# Side-chain changes in a minibinder against BolA

The binder covers a surface of the stress-induced morphogen BolA, from Pseudomonadota, that runs from a helix across neighbouring β-strands to histidine-bearing loops. It is a 92-residue minibinder that meets this surface with its second and third helices and the loop between them. Every structure here is predicted, and every outcome is inferred from those predictions rather than measured.

Target sequence: MTTIDQIRERLAVLDPVSVEIDDDSALHAGHAGARSGGGHYRLTIVAECFQGKNTVARHRLVYDALGDLMRTRVHALAVRALTADEA

Starting binder: SEREAVAREVKRKIRQALKEAIDKIAEPYREGKISEEEFEKIKAKLEELAEVHLEANMDDLSIDDLLELLQIAQKNISNFLNDVLQEIKEAQ

The two are predicted to dock like this:
């Protein structure tokens, strides 16, 4: 199971309308085969649970859902957490 | 207000972190260790990382939340930069 598959599985607890994940790790500076650790991802997630929450509160909901992936597989995560009206 | 001043400072510091990261990638570029195409791709990724945080709505953030947003942005930029620099070093 890929790290992206694991991220999608974990985010299911937020009951999202949509989840888009970009794997920036595959774009490491043209140095084939080189890796320094966990991956770098950009996430856009649309969910009702973000309604009424500020950016930091939404970010925490995402980080809490990912749990230990943030310590093992995800080294950097840029998050856009939106409601349907904002998407 | 004090909160508005902190929000402006957070944006300034995120932009500063971006500029410093680009300057650090410029060194291996000047040394011929990465191509112009590779340099532009890395620069674009750093710019995207910074922009995601700069685009965040800061109007409802407390001072503590603003400082947390800054910490998140700085960590994301730093982790990406350090991983890229390590990859360049290992490719030499």
């Amino acid at each position: 199971m890929t790290t992206i598959d694991q991220i999608r599985e974990r985010l299911a607890v937020l009951d999202p309308v949509s989840v888009e994940i970009d794997d920036d790790s595959a774009l490491h500076a043209g140095h084939a085969g080189a890796r320094s650790g966990g991956g770098h991802y950009r996430l856009t997630i649309v969910a009702e649970c973000f309604q009424g929450k500020n950016t930091v509160a939404r970010h925490r909901l995402v980080y809490d859902a990912l749990g230990d992936l943030m310590r093992t597989r995800v080294h950097a995560l840029a998050v856009r957490a939106l409601t349907a009206d904002e998407a | 207000s004090e909160r508005e001043a902190v929000a402006r400072e957070v944006k300034r510091k995120i932009r500063q972190a971006l500029k410093e990261a680009i300057d650090k990638i410029a060194e291996p570029y000047r040394e011929g260790k990465i191509s112009e195409e590779e340099f532009e791709k890395i620069k674009a990724k750093l710019e995207e990382l910074a922009e995601v945080h700069l685009e965040a709505n800061m109007d409802d953030l407390s001072i503590d939340d603003l400082l947390e947003l800054l910490q998140i942005a700085q960590k994301n930029i730093s982790n990406f930069l350090n991983d890229v620099l390590q990859e360049i070093k290992e490719a030499q």

Each design is made from, and compared with, the incumbent, the best design so far. BolA residues are always marked as the target's, and all others belong to the binder.

## 1. L69M

L69, in helix 3, grazes target V56. With methionine here, the design is inferior to the starting binder by the score. M69 packs more fully on target V56, and E48 gains contact with target A78, so the contacts do not explain the decline.

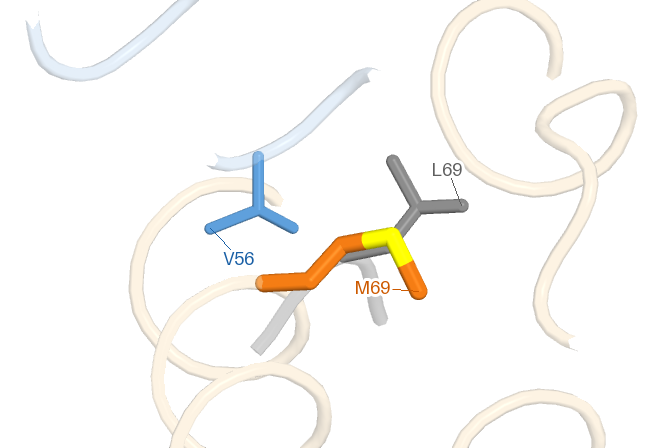
L69M beside target V56, with the old side chain gray, the new one orange and target residues blue. The close-ups each come from a single predicted structure, whose polar contacts are dashed; the discussion ignores those that don't recur across predictions.

## 2. D65E

D65, in helix 3, hydrogen-bonds to target N54 and rests against target V56. The glutamate design is expected to be a much stronger binder and becomes the incumbent. E65 has the same partners, so the contacts alone give no explanation. Its extra methylene may let the carboxylate reach target N54 with less strain.

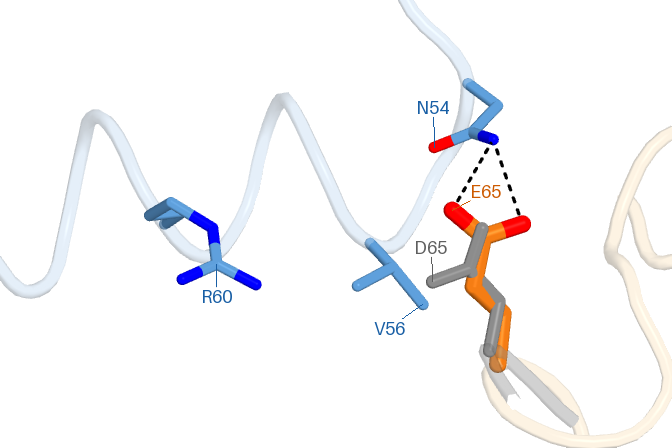
D65E with target N54, V56 and R60.

## 3. N76G

N76, in helix 3, lies against target A76 and hydrogen-bonds to the backbone of target L77. By the score, the mutant is far inferior. G76 only brushes target A76, and a backbone hydrogen bond between N57 and target T55 also disappears. Losing the amide probably releases an anchor on the target strand, and glycine may loosen the helix.

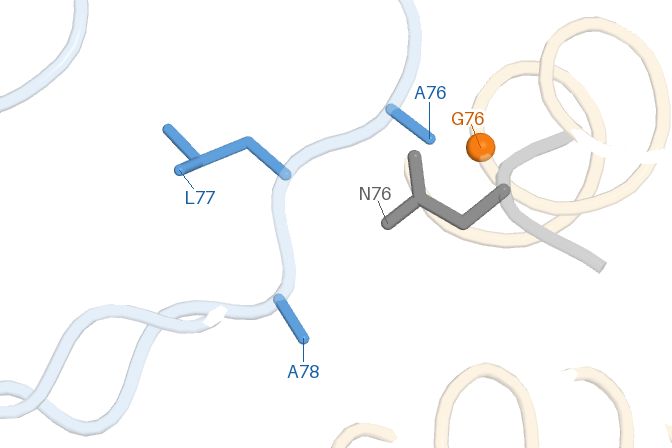
N76G with target A76, L77 and A78.

## 4. V52T and F80Y

V52, in helix 2, packs against target A78 and R80, and F80, in helix 3, against target H40. Together the mutations give what is expected to be a weaker binder. Y80 adds contact with target A26, but T52 only skims target A78 and V79. E55 loses its salt bridge to target R80, and N57 its bond to target T55. Threonine's hydroxyl may suit this packing site poorly, though the design does not separate the mutations.

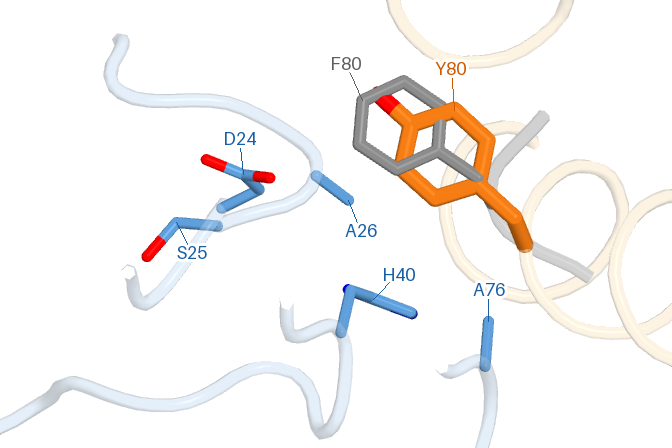
F80Y with target A26, H40 and A76.

## 5. F80Y

The ring against target H40 now gains its hydroxyl with V52 left intact. The design is about level by the score, and the incumbent stays. Y80 keeps the packing, while new contacts from helix 2 accompany loss of the N57 bond. Tyrosine appears tolerated, which points to V52T as the likely liability in design 4.

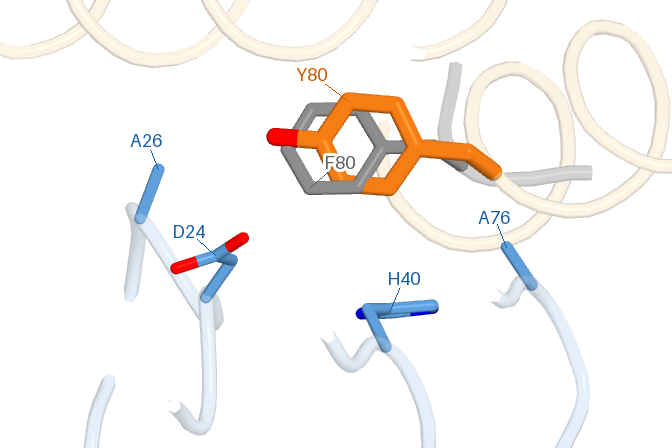
F80Y with target D24, A26, H40 and A76.

## 6. E68T and N76V

In helix 3, E68 leans on target V56, while N76 bonds to the backbone of target L77. A much weaker binder is expected from this pair. T68 preserves its contact, whereas V76 sits loosely over target A76, L77 and A78. Valine's side chain cannot hydrogen-bond, a plausible cause given design 3, although E68T may contribute.

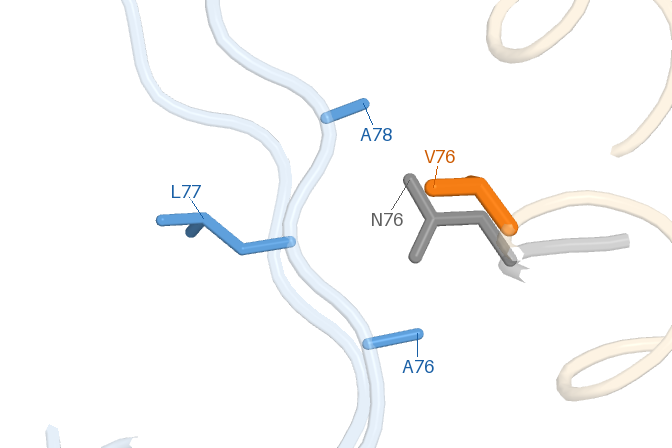
N76V with target A76, L77 and A78.

## 7. N76I and F80V

These mutations replace the amide bonded to target L77 and the ring against target H40 with branched aliphatic groups. The result is inferior by the score. V80 still meets target H40, but I76 loses the hydrogen bond, as glycine and valine do. New bonds from K45 to target D24 and H40, and packing of V84 on target L27, may soften the loss.

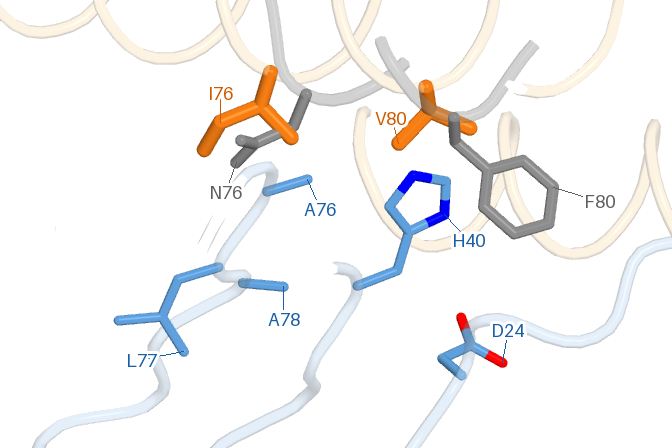
N76I and F80V with target H40, A76 and L77.

## 8. E48D and E55T

In helix 2, E48 forms a salt bridge with target R42 but lies near the like-charged target D24, and E55 pairs with target R80. Expected binding is essentially unchanged, and neither mutation is kept. D48 still packs against target R42, and T55 hydrogen-bonds to target R80. The salt bridges seem replaceable, perhaps because reduced repulsion and the new bond offset their loss.

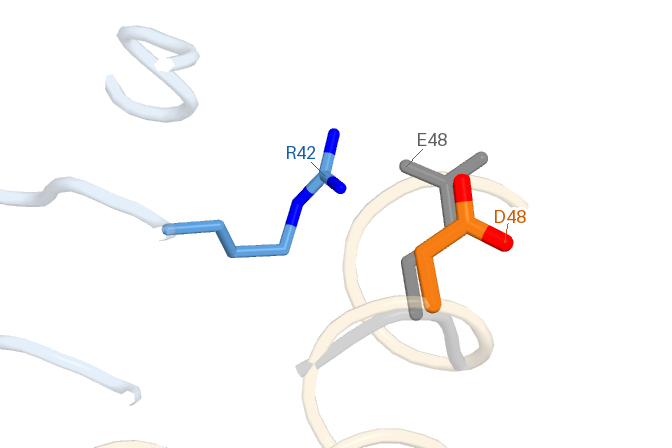
E48D with target R42.

## 9. D60P

D60, in the loop between helices 2 and 3, lightly touches target N54. Proline makes the design far inferior by the score. The binder can no longer be placed reliably on the target, so its contacts cannot be read. Proline restricts the backbone and lacks an amide hydrogen, either of which could disrupt this loop.

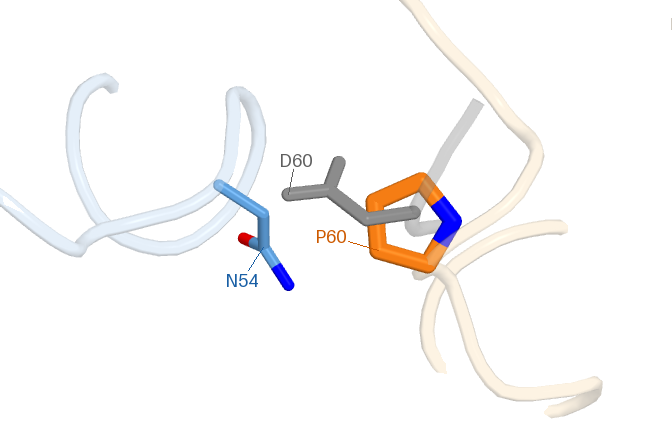
D60P with target N54.

## 10. D83Q

D83, in helix 3, hydrogen-bonds to target H40 and H75. The glutamine design is expected to be a much weaker binder. Q83 stays against target H40 but makes neither bond, and N79 loses its packing on target H75. A short carboxylate appears better suited to bridging these histidines than a longer, neutral amide.

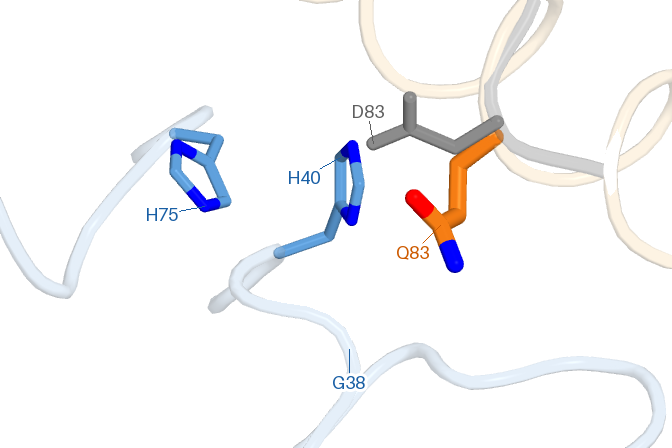
D83Q with target G38, H40 and H75.

## 11. N79T and D83Y

N79 packs against target H75 and bonds to its backbone, one helical turn from the histidine-bridging D83. Changing both leaves the design far inferior by the score. T79 retains only the packing, and Y83 bonds to target H28 instead. V52, E55 and N57 also lose contacts, suggesting a shift of the binder. Loss of the histidine bridge fits design 10, but either mutation could contribute.

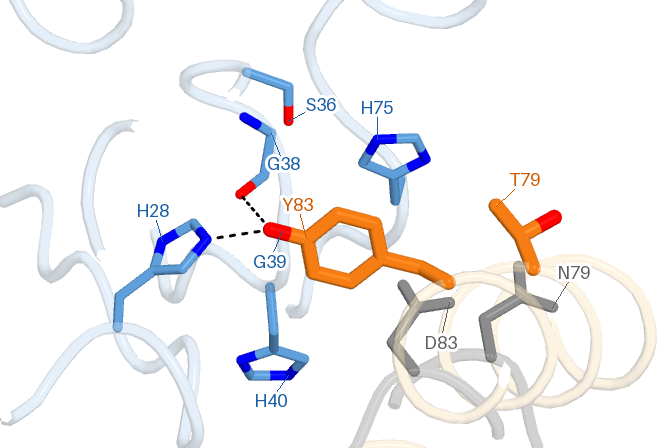
N79T and D83Y with target H28, H40 and H75.

## 12. K45G and L66M

K45, in helix 2, lies against target D24, while L66, in helix 3, has no consistent target contact. This design is superior by the score, and both mutations pass into the incumbent. G45 only grazes target D24 and R42, and M66 finds no steady partner. L49 now also packs against target A76 and L77. E48 moves its salt bridge from target R42 to target R80 and escapes the repulsion of target D24. Removing the lysine may let helix 2 settle onto the strand, although an internal effect of M66 cannot be excluded.

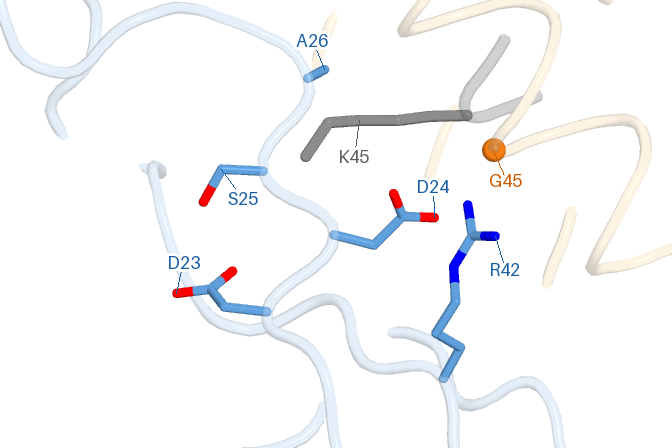
K45G with target D24, A26 and R42.

## 13. D23E

The binder's D23, in helix 1, makes no lasting contact with BolA. The score hardly distinguishes mutant from incumbent, so aspartate stays. E23 is likewise away from the interface, where a change that preserves charge probably matters little.

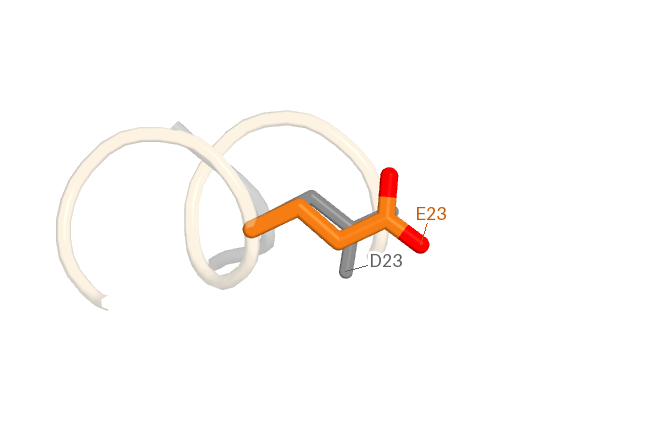
D23E, with no target residue near enough to draw.

## 14. E51W

E51, in helix 2, makes glancing contact with target R80. With tryptophan, the design is expected to bind about as well, and the incumbent stands. N76 regains packing on target A76, but W51 has no stable partner, suggesting that this position offers a large ring little to cover.

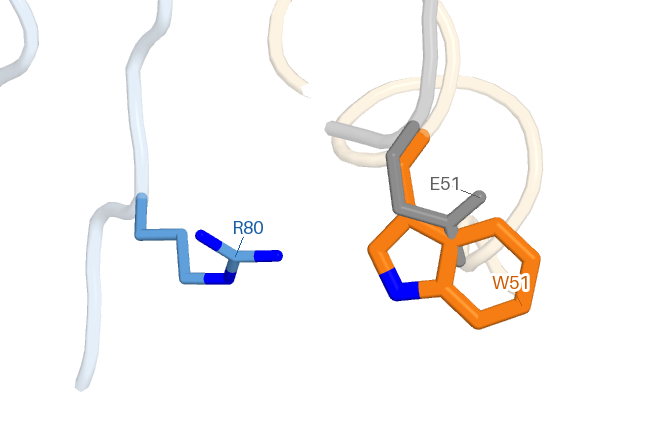
E51W with target R80.

## 15. L49V and E51G

L49, in helix 2, covers target A76, L77 and A78, while E51 brushes target R80. The double mutant is expected to be a much weaker binder. V49 scarcely reaches target A78, and G51 makes no steady contact. Valine is probably too short for this hydrophobic patch, though glycine may also destabilize the helix.

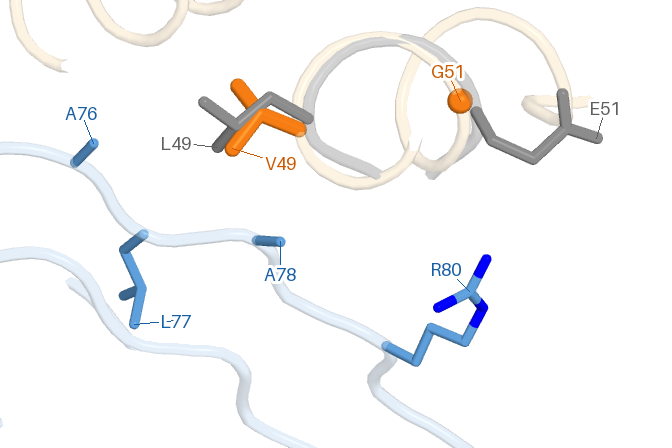
L49V and E51G with target A76, L77, A78 and R80.

## 16. H53I

H53, in helix 2, is in marginal contact with target H59. The isoleucine design is superior by the score and becomes the incumbent. I53 is also only in light contact, but L69 gains packing on target T55, I72 on target H59 and N76 on target A76. The benefit may be indirect, with a nonpolar side chain helping to seat helix 3.

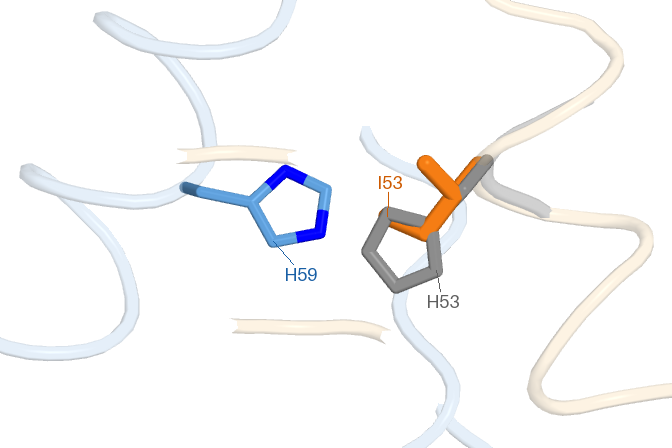
H53I with target H59.

## What the predictions favor

The best design overall is design 16, which carries K45G, H53I, D65E and L66M. It is expected to be a much stronger binder than the starting design, and its interface is predicted with confidence.

Final binder: SEREAVAREVKRKIRQALKEAIDKIAEPYREGKISEEEFEKIKAGLEELAEVILEANMDDLSIDEMLELLQIAQKNISNFLNDVLQEIKEAQ

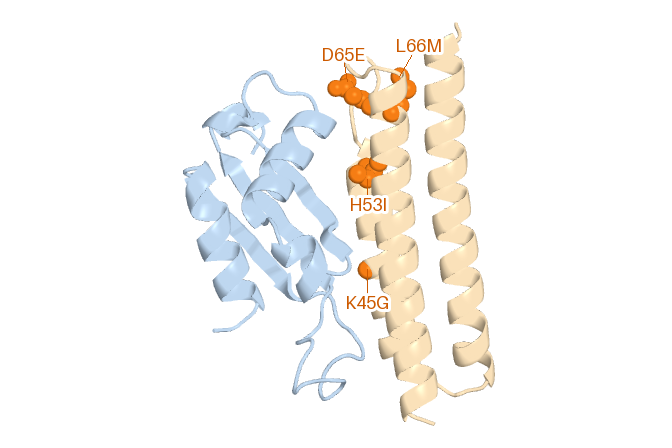
The final complex, with the target pale blue, the binder pale orange and side chains that differ from the start as orange spheres.

The predictions favor short, well-placed polar groups on helix 3: asparagine at 76 for the backbone of target L77, aspartate at 83 between target H40 and H75, and probably asparagine at 79. At 65, they prefer the longer glutamate for bonding to target N54.

On helix 2, they favor hydrophobic cover of the target strand from A76 to R80, apparently with leucine at 49 and valine at 52, and they prefer isoleucine to histidine at 53. Glycine at 45 and methionine at 66 are supported only as a pair. Positions 23 and 51 show some tolerance, 48 and 55 accept shorter polar residues together, and 80 takes phenylalanine or tyrosine.

The predictions argue against proline at 60, methionine at 69, shorter or more polar side chains over the hydrophobic strand patch, and mutations that give up the hydrogen bonds at 76 or 83.